# Shaping a nanobody against a MORN repeat protein

The target is a MORN repeat-containing protein, or possibly one domain of it.

Target sequence: MNHYDPHANYDVNYQGRKVGELRKGRYFEGTWEVGYMDGEVFHYNGKPRGKREHLTLTRDDPPGEWTQFELVLQEAEQA

The site combines strands bearing aromatic and charged side chains with neighbouring loops, one of which holds two prolines between acidic residues. The binder is a 113-residue nanobody with three variable loops, CDR1 to CDR3.

Starting design: EVQLVESGGGVVQPGGSLRLSCVASRIILSKRNVAWYRQTPGNQRDWLATITTRGILLYADSVKGRFTVSRDNAKNTVYLQMNSLRPEDTALYYCRDVEMNYWGQGTLVTVSS

Computed backbone of the complex, before any changes:
């Protein structure tokens, strides 16, 4: 079982499609840093609007429409 | 690629109205949860309103009663009707495909006398 590593880089996928990146706990959509992990609390757009459970990320932004994402470890190196 | 384009911004007097449009290419907006946000310099994006695929409408308290979100499926367009505008509504306005994180480049609304 793979554990969340706060020092690793992950693709953030919605239903198999990449929608963002979590790079060493910093969350990006495209080139824009829009959030970060504080332990299991996901800060998005300046507010604690989500959570992480293992490699599942849940976001409540916009409010009232919960969205679930999968964290997929990025390759550590490229030749 | 998928593109969202906002339009309808401009300069308006306090108490005035504007209607913003969000038009999409390469996706069908009636099959997406679409939200409106605004942003001022140095600040985070503020959520304003959402229209869901089922037609459920959600609003931030700061705009309830003044702003209305709607959709015209034939034009693949989501609208934000803004009434009773105030100087604090001055911002860059964005539409968003919620789950896929597609954003437009924004349309500027300036409310000033």
């Amino acid at each position: 079982m793979n554990h969340y590593d706060p020092h690793a880089n992950y693709d953030v996928n919605y239903q198999g499609r990449k929608v963002g990146e979590l790079r060493k706990g910093r969350y990006f959509e495209g080139t824009w840093e829009v959030g970060y992990m504080d332990g299991e609390v996901f800060h998005y757009n300046g507010k604690p609007r989500g959570k992480r459970e293992h490699l599942t990320l849940t976001r409540d932004d916009p409010p009232g429409e919960w969205t679930q994402f999968e964290l997929v470890l990025q390759e550590a190196e490229q030749a | 690629e998928v593109q969202l384009v906002e339009s309808g911004g401009g300069v308006v007097q306090p108490g005035g109205s504007l209607r913003l449009s969000c038009v999409a290419s390469r996706i069908i907006l009636s099959k997406r949860n679409v939200a409106w946000y605004r942003q001022t310099p140095g600040n985070q994006r503020d959520w304003l309103a959402t229209i869901t695929t089922r037609g459920i409408l959600l609003y931030a308290d700061s705009v309830k009663g003044r702003f209305t979100v709607s959709r015209d499926n034939a034009k693949n367009t989501v609208y934000l009707q803004m009434n009773s505008l105030r100087p604090e509504d001055t911002a860059l306005y964005y539409c968003r495909d919620v789950e896929m994180n597609y954003w437009g480049q924004g349309t500027l609304v300036t409310v000033s006398s």

Residues are numbered sequentially along each chain, not by an antibody scheme. All structures are computed, and every verdict on binding is a prediction from a modelled interface, not a measurement.

## Round 1

In the binder's CDR3, Arg96 forms salt bridges with target Glu29 and Asp61 and hydrogen-bonds to Tyr44, while Met100 rests against target Arg17 and Val19. What do Arg96Tyr and Met100Trp do together?

Result: The pair scores far below the starting design, with no reliable pose. Losing the salt bridges is a plausible cause, though the bulky tryptophan may contribute.

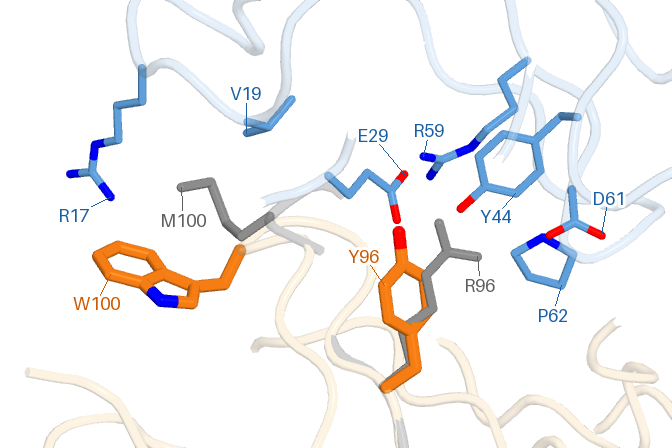
Arg96Tyr and Met100Trp overlaid on the earlier pose near target Arg17, Val19, Glu29 and Asp61, with old side chains gray, new ones orange and target residues blue. In every panel, a dashed line is a polar contact in that particular model; the text goes by what most predictions agree on, which may be fewer bonds.

## Round 2

Binder Val98, in CDR3, lies against target Pro62, and its backbone hydrogen-bonds to target Arg59. How does Val98Gln fare?

Result: It brings a large predicted loss and leaves the binding position uncertain. A longer, polar side chain probably suits the proline ring less well than compact valine.

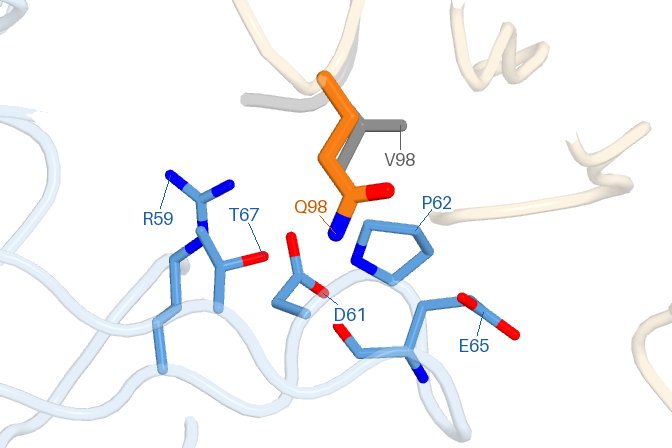
Val98Gln overlaid on the earlier pose, beside target Arg59 and Pro62.

## Round 3

Binder Thr52, in CDR2, contacts target Glu65, and binder Arg96 pairs with target Glu29 and Asp61. What follows from Thr52Tyr with Arg96Met?

Result: This is expected to be a much weaker binder, and its contacts cannot be trusted. Methionine is long but uncharged, which may explain the loss, although neither swap is isolated.

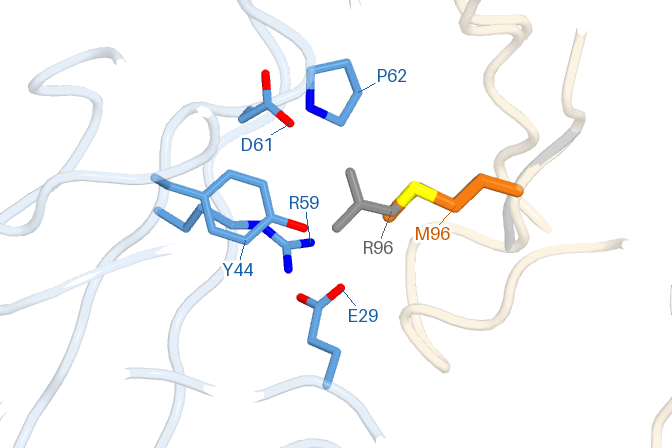
Arg96Met overlaid on the earlier pose, near target Glu29, Tyr44 and Asp61.

## Round 4

Binder Arg96 reaches target Glu29, Asp61 and Tyr44 at once. What happens with Arg96Lys, another positive residue?

Result: The swap scores below the running best. Lysine keeps the salt bridge to target Glu29 but loses Asp61 and Tyr44, and several contacts shift elsewhere. Charge alone seems insufficient: arginine's broad, flat tip can engage more partners than lysine's single amine.

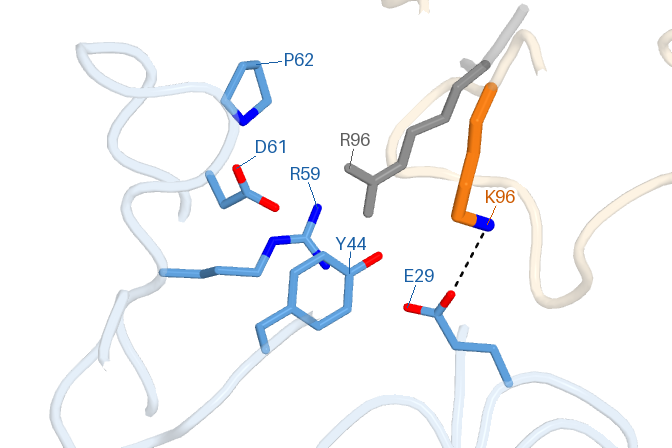
Arg96Lys among target Glu29, Tyr44 and Asp61.

## Round 5

Binder Leu58, in CDR2, grazes target Pro63 and Glu65, while binder Arg96 bridges target Glu29 and Asp61. How does Leu58Asn with Arg96Tyr compare?

Result: The pair is predicted to destabilize the complex greatly, and no dependable pose emerges. The missing arginine is again a likely cause, leaving the asparagine's own effect unknown.

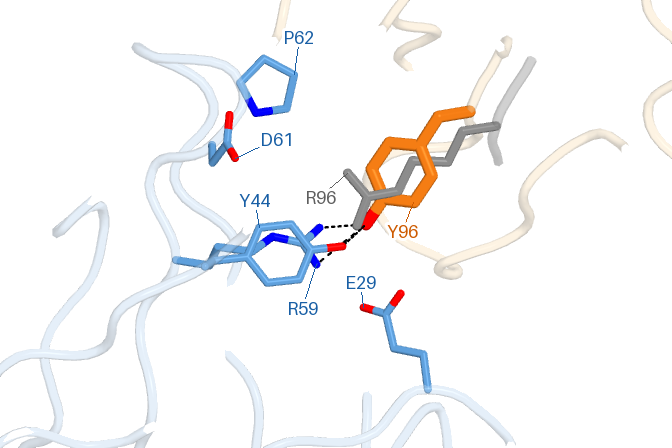
Arg96Tyr with target Glu29, Tyr44 and Asp61.

## Round 6

Binder Val98 sits by target Pro62 and Arg59. What does the ring introduced by Val98His do?

Result: The variant scores far below the running best and cannot be placed with confidence. Like glutamine, histidine may be too large and polar here.

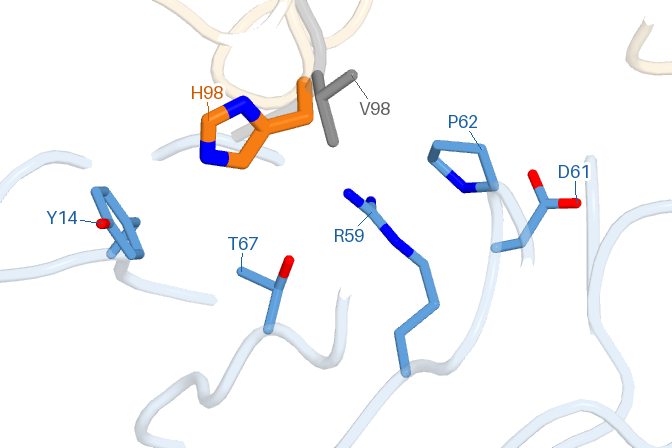
Val98His overlaid on the earlier pose, near target Tyr14, Arg59 and Pro62.

## Round 7

Binder Ala35, in CDR1, brushes target Pro62, and binder Thr52 leans on target Glu65. What comes of Ala35Gly with Thr52Ile?

Result: The predicted loss is large, with the pose unresolved. Glycine may loosen the backbone, or isoleucine may sit poorly beside an acid, but the two effects cannot be separated.

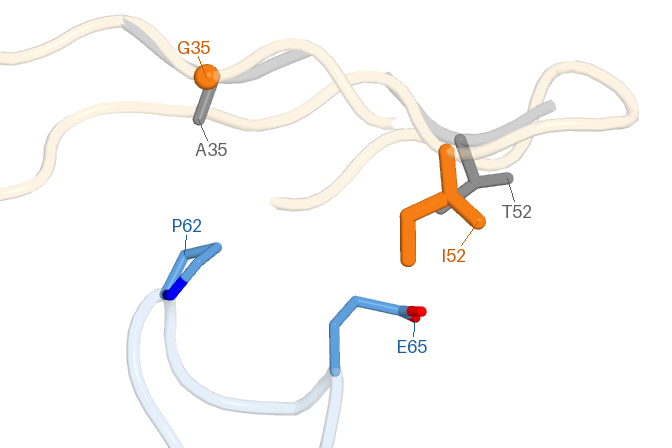
Thr52Ile and Ala35Gly overlaid on the earlier pose, with target Pro62 and Glu65.

## Round 8

Binder Val98 touches target Arg59 and Pro62, near the acidic Asp61. How does Val98Arg do?

Result: A much weaker binder is expected, with no trustworthy pose. Glutamine, histidine and arginine all lose heavily, suggesting that this position needs a small nonpolar side chain.

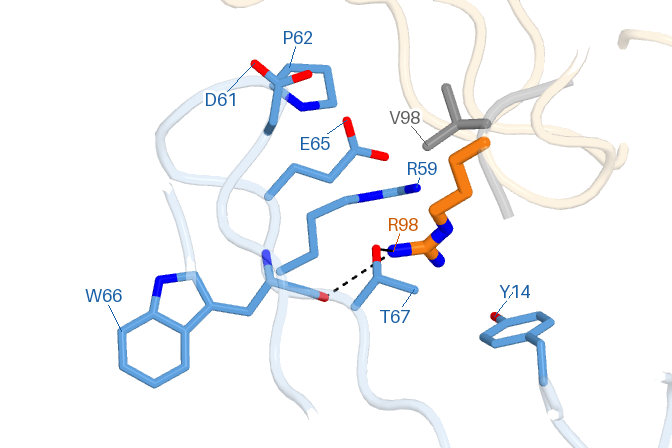
Val98Arg beside target Arg59, Asp61 and Pro62.

## Round 9

Binder Asn101, in CDR3, hydrogen-bonds to target Tyr27, Glu29, Arg59 and the Val19 backbone. Binder Ala35 just reaches target Pro62. What is the effect of Ala35Glu with Asn101Asp?

Result: Together they score far below the running best, without a settled pose. Aspartate lacks asparagine's hydrogen-bond donor and may repel target Glu29, while glutamate could crowd the proline.

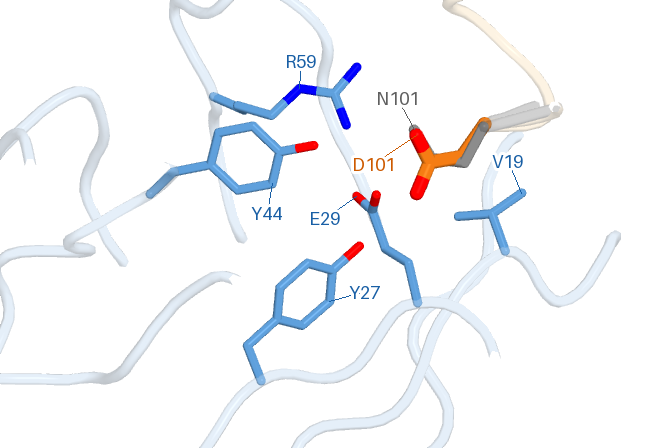
Asn101Asp overlaid on the earlier pose, among target Val19, Tyr27, Glu29 and Arg59.

## Round 10

Binder Thr52 meets target Glu65, and binder Arg96 engages target Glu29, Tyr44 and Asp61. Where do Thr52Ser and Arg96Lys lead?

Result: They lead to a large predicted loss and an unreliable pose. Lysine alone costs less, so threonine's methyl group may also matter, at least in this combination.

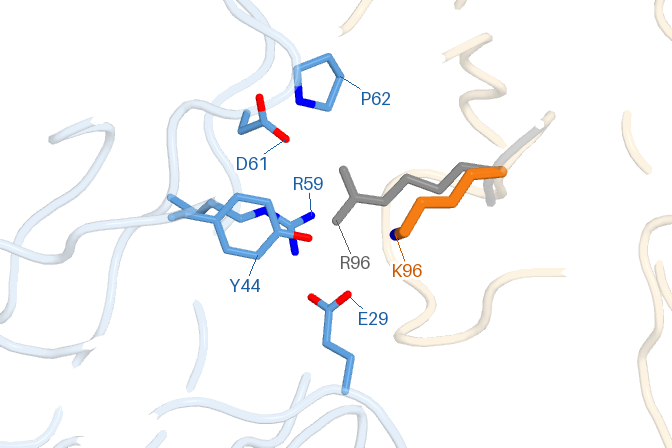
Arg96Lys overlaid on the earlier pose, by target Glu29, Tyr44 and Asp61.

## Round 11

Binder Asn33, in CDR1, makes only glancing contact with target Glu65. What does Asn33Gly change?

Result: It is predicted to destabilize the complex severely, leaving the pose in doubt. So slight a contact does not explain this; glycine may make the loop too flexible.

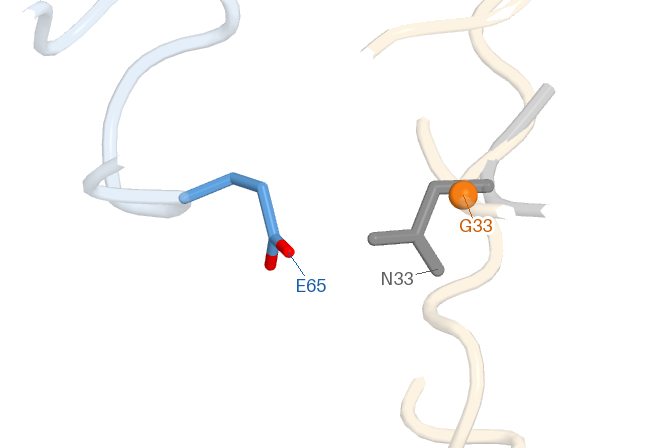
Asn33Gly near target Glu65.

## Round 12

Binder Leu58 lies at the edge of target Pro63 and Glu65. How does Leu58Lys fare?

Result: It scores above the starting design and becomes the running best. Lysine forms a salt bridge with target Glu65 and a hydrogen bond to the Gly64 backbone. Binder Thr50 also gains contact with target Glu65, and binder Met100 with target Tyr14. A long, positive side chain probably complements this acidic loop better than leucine.

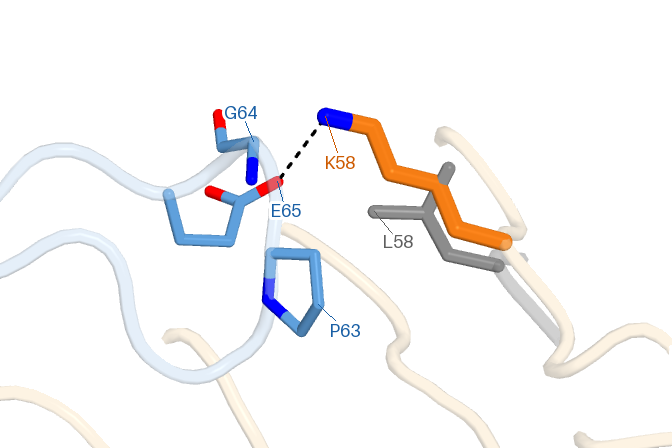
Leu58Lys beside target Pro63, Gly64 and Glu65.

## Round 13

Binder Thr50, in CDR2, now rests on target Glu65, while binder Tyr102, in CDR3, has no consistent partner. What do Thr50Ser and Tyr102Arg bring?

Result: They bring a predicted gain, and both join Lys58 in the running best. Ser50 hydrogen-bonds to target Glu65, which loses its salt bridge to binder Lys58. Binder Arg96 regains its original bridge to target Glu29. Arg102 lies near the similarly charged target Arg17, so serine's bond is the more obvious explanation, but neither swap is tested alone.

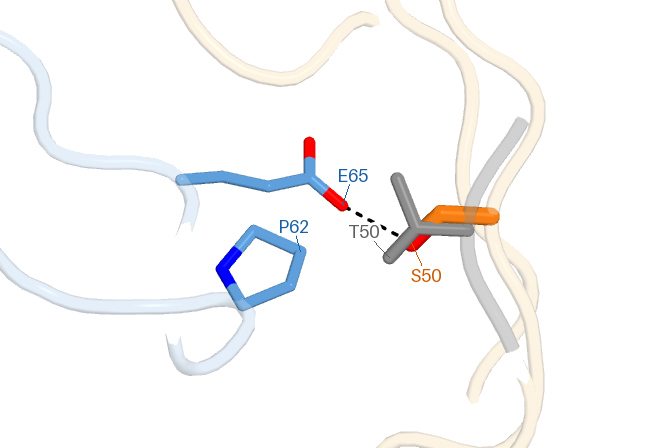
Thr50Ser with target Pro62 and Glu65.

## Round 14

Binder Met100 lies across target Arg17 and Val19. How does Met100Leu compare?

Result: It is expected to be a weaker binder than the running best. Leucine keeps contact with target Arg17 but loses Val19, perhaps because its branched chain lacks methionine's reach and flexibility.

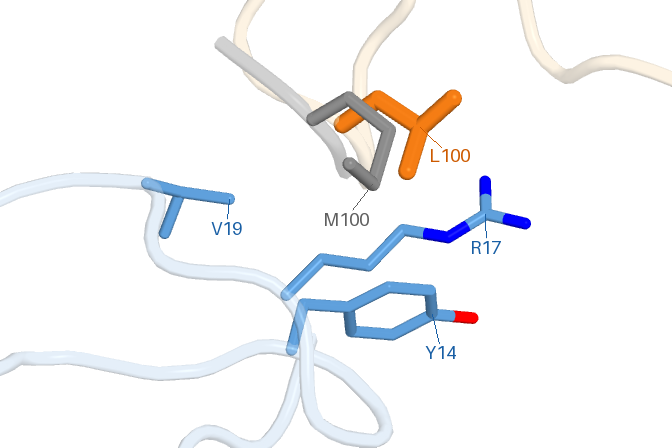
Met100Leu near target Tyr14, Arg17 and Val19.

## Round 15

Binder Asn33 still only skims target Glu65. What happens with Asn33Tyr?

Result: The swap scores far below the running best. Tyrosine presses against target Pro62 and Glu65, and CDR3 gains contacts with target Tyr44 and Tyr14, but binder Ser50 loses its hydrogen bond to target Glu65. Since glycine also loses heavily, asparagine may support a local shape that neither replacement preserves.

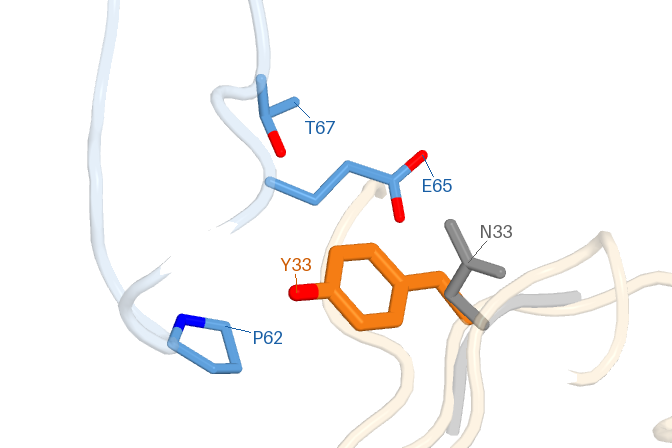
Asn33Tyr beside target Pro62, Glu65 and Thr67.

## Round 16

In the running best, binder Lys58 only lightly touches target Pro63, Gly64 and Glu65. What does Lys58Leu, restoring the original residue, do?

Result: The predicted loss is large, and no reliable pose remains. The light contacts do not account for this, but attraction between lysine and the acidic loop may matter even without a steady salt bridge.

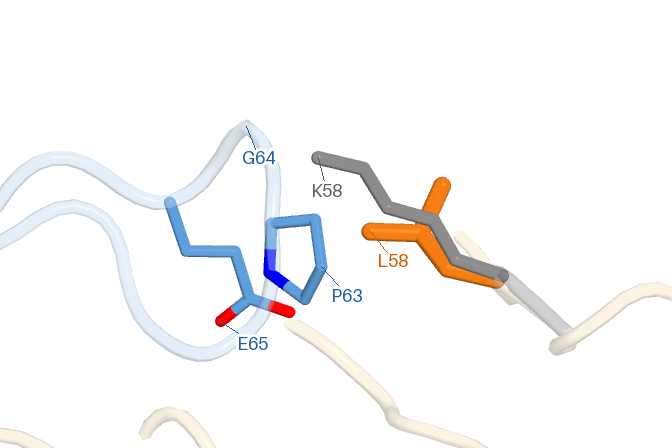
Lys58Leu overlaid on the earlier pose, near target Pro63, Gly64 and Glu65.

## Which design comes out best?

The design from round 13, carrying Thr50Ser, Leu58Lys and Tyr102Arg, scores far above the start. Its interface is predicted with moderate confidence.

Final design: EVQLVESGGGVVQPGGSLRLSCVASRIILSKRNVAWYRQTPGNQRDWLASITTRGILKYADSVKGRFTVSRDNAKNTVYLQMNSLRPEDTALYYCRDVEMNRWGQGTLVTVSS

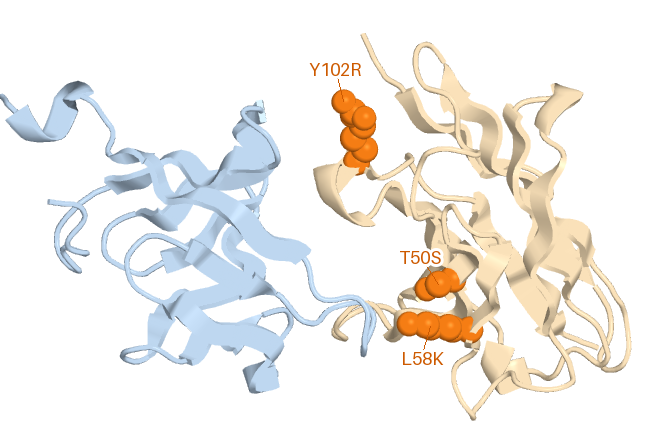
The whole final complex, with the target pale blue, the binder pale orange and side chains that differ from the start as orange spheres.

## What does this target want from a binder?

In the binder's CDR3, the predictions favor Arg96 spanning target Glu29, Asp61 and Tyr44, compact Val98 against target Pro62, and flexible Met100 over target Arg17 and Val19. The neutral amide of binder Asn101 supplies a hydrogen-bond network, though it is changed only in a pair. The binder's framework adds untested contacts: Tyr37 with target Asp61, Gln44 and Arg45 with target Asn45, and Trp47 with the two loop prolines.

Around target Glu65, the predictions favor a positive lysine at binder position 58, asparagine at 33, and a small hydrogen-bonding serine at 50, the last supported only alongside Arg102. They argue against replacing binder Arg96, even with lysine, putting larger polar residues at 98, using leucine at 58 or 100, and assuming that a lightly touching residue is free to change.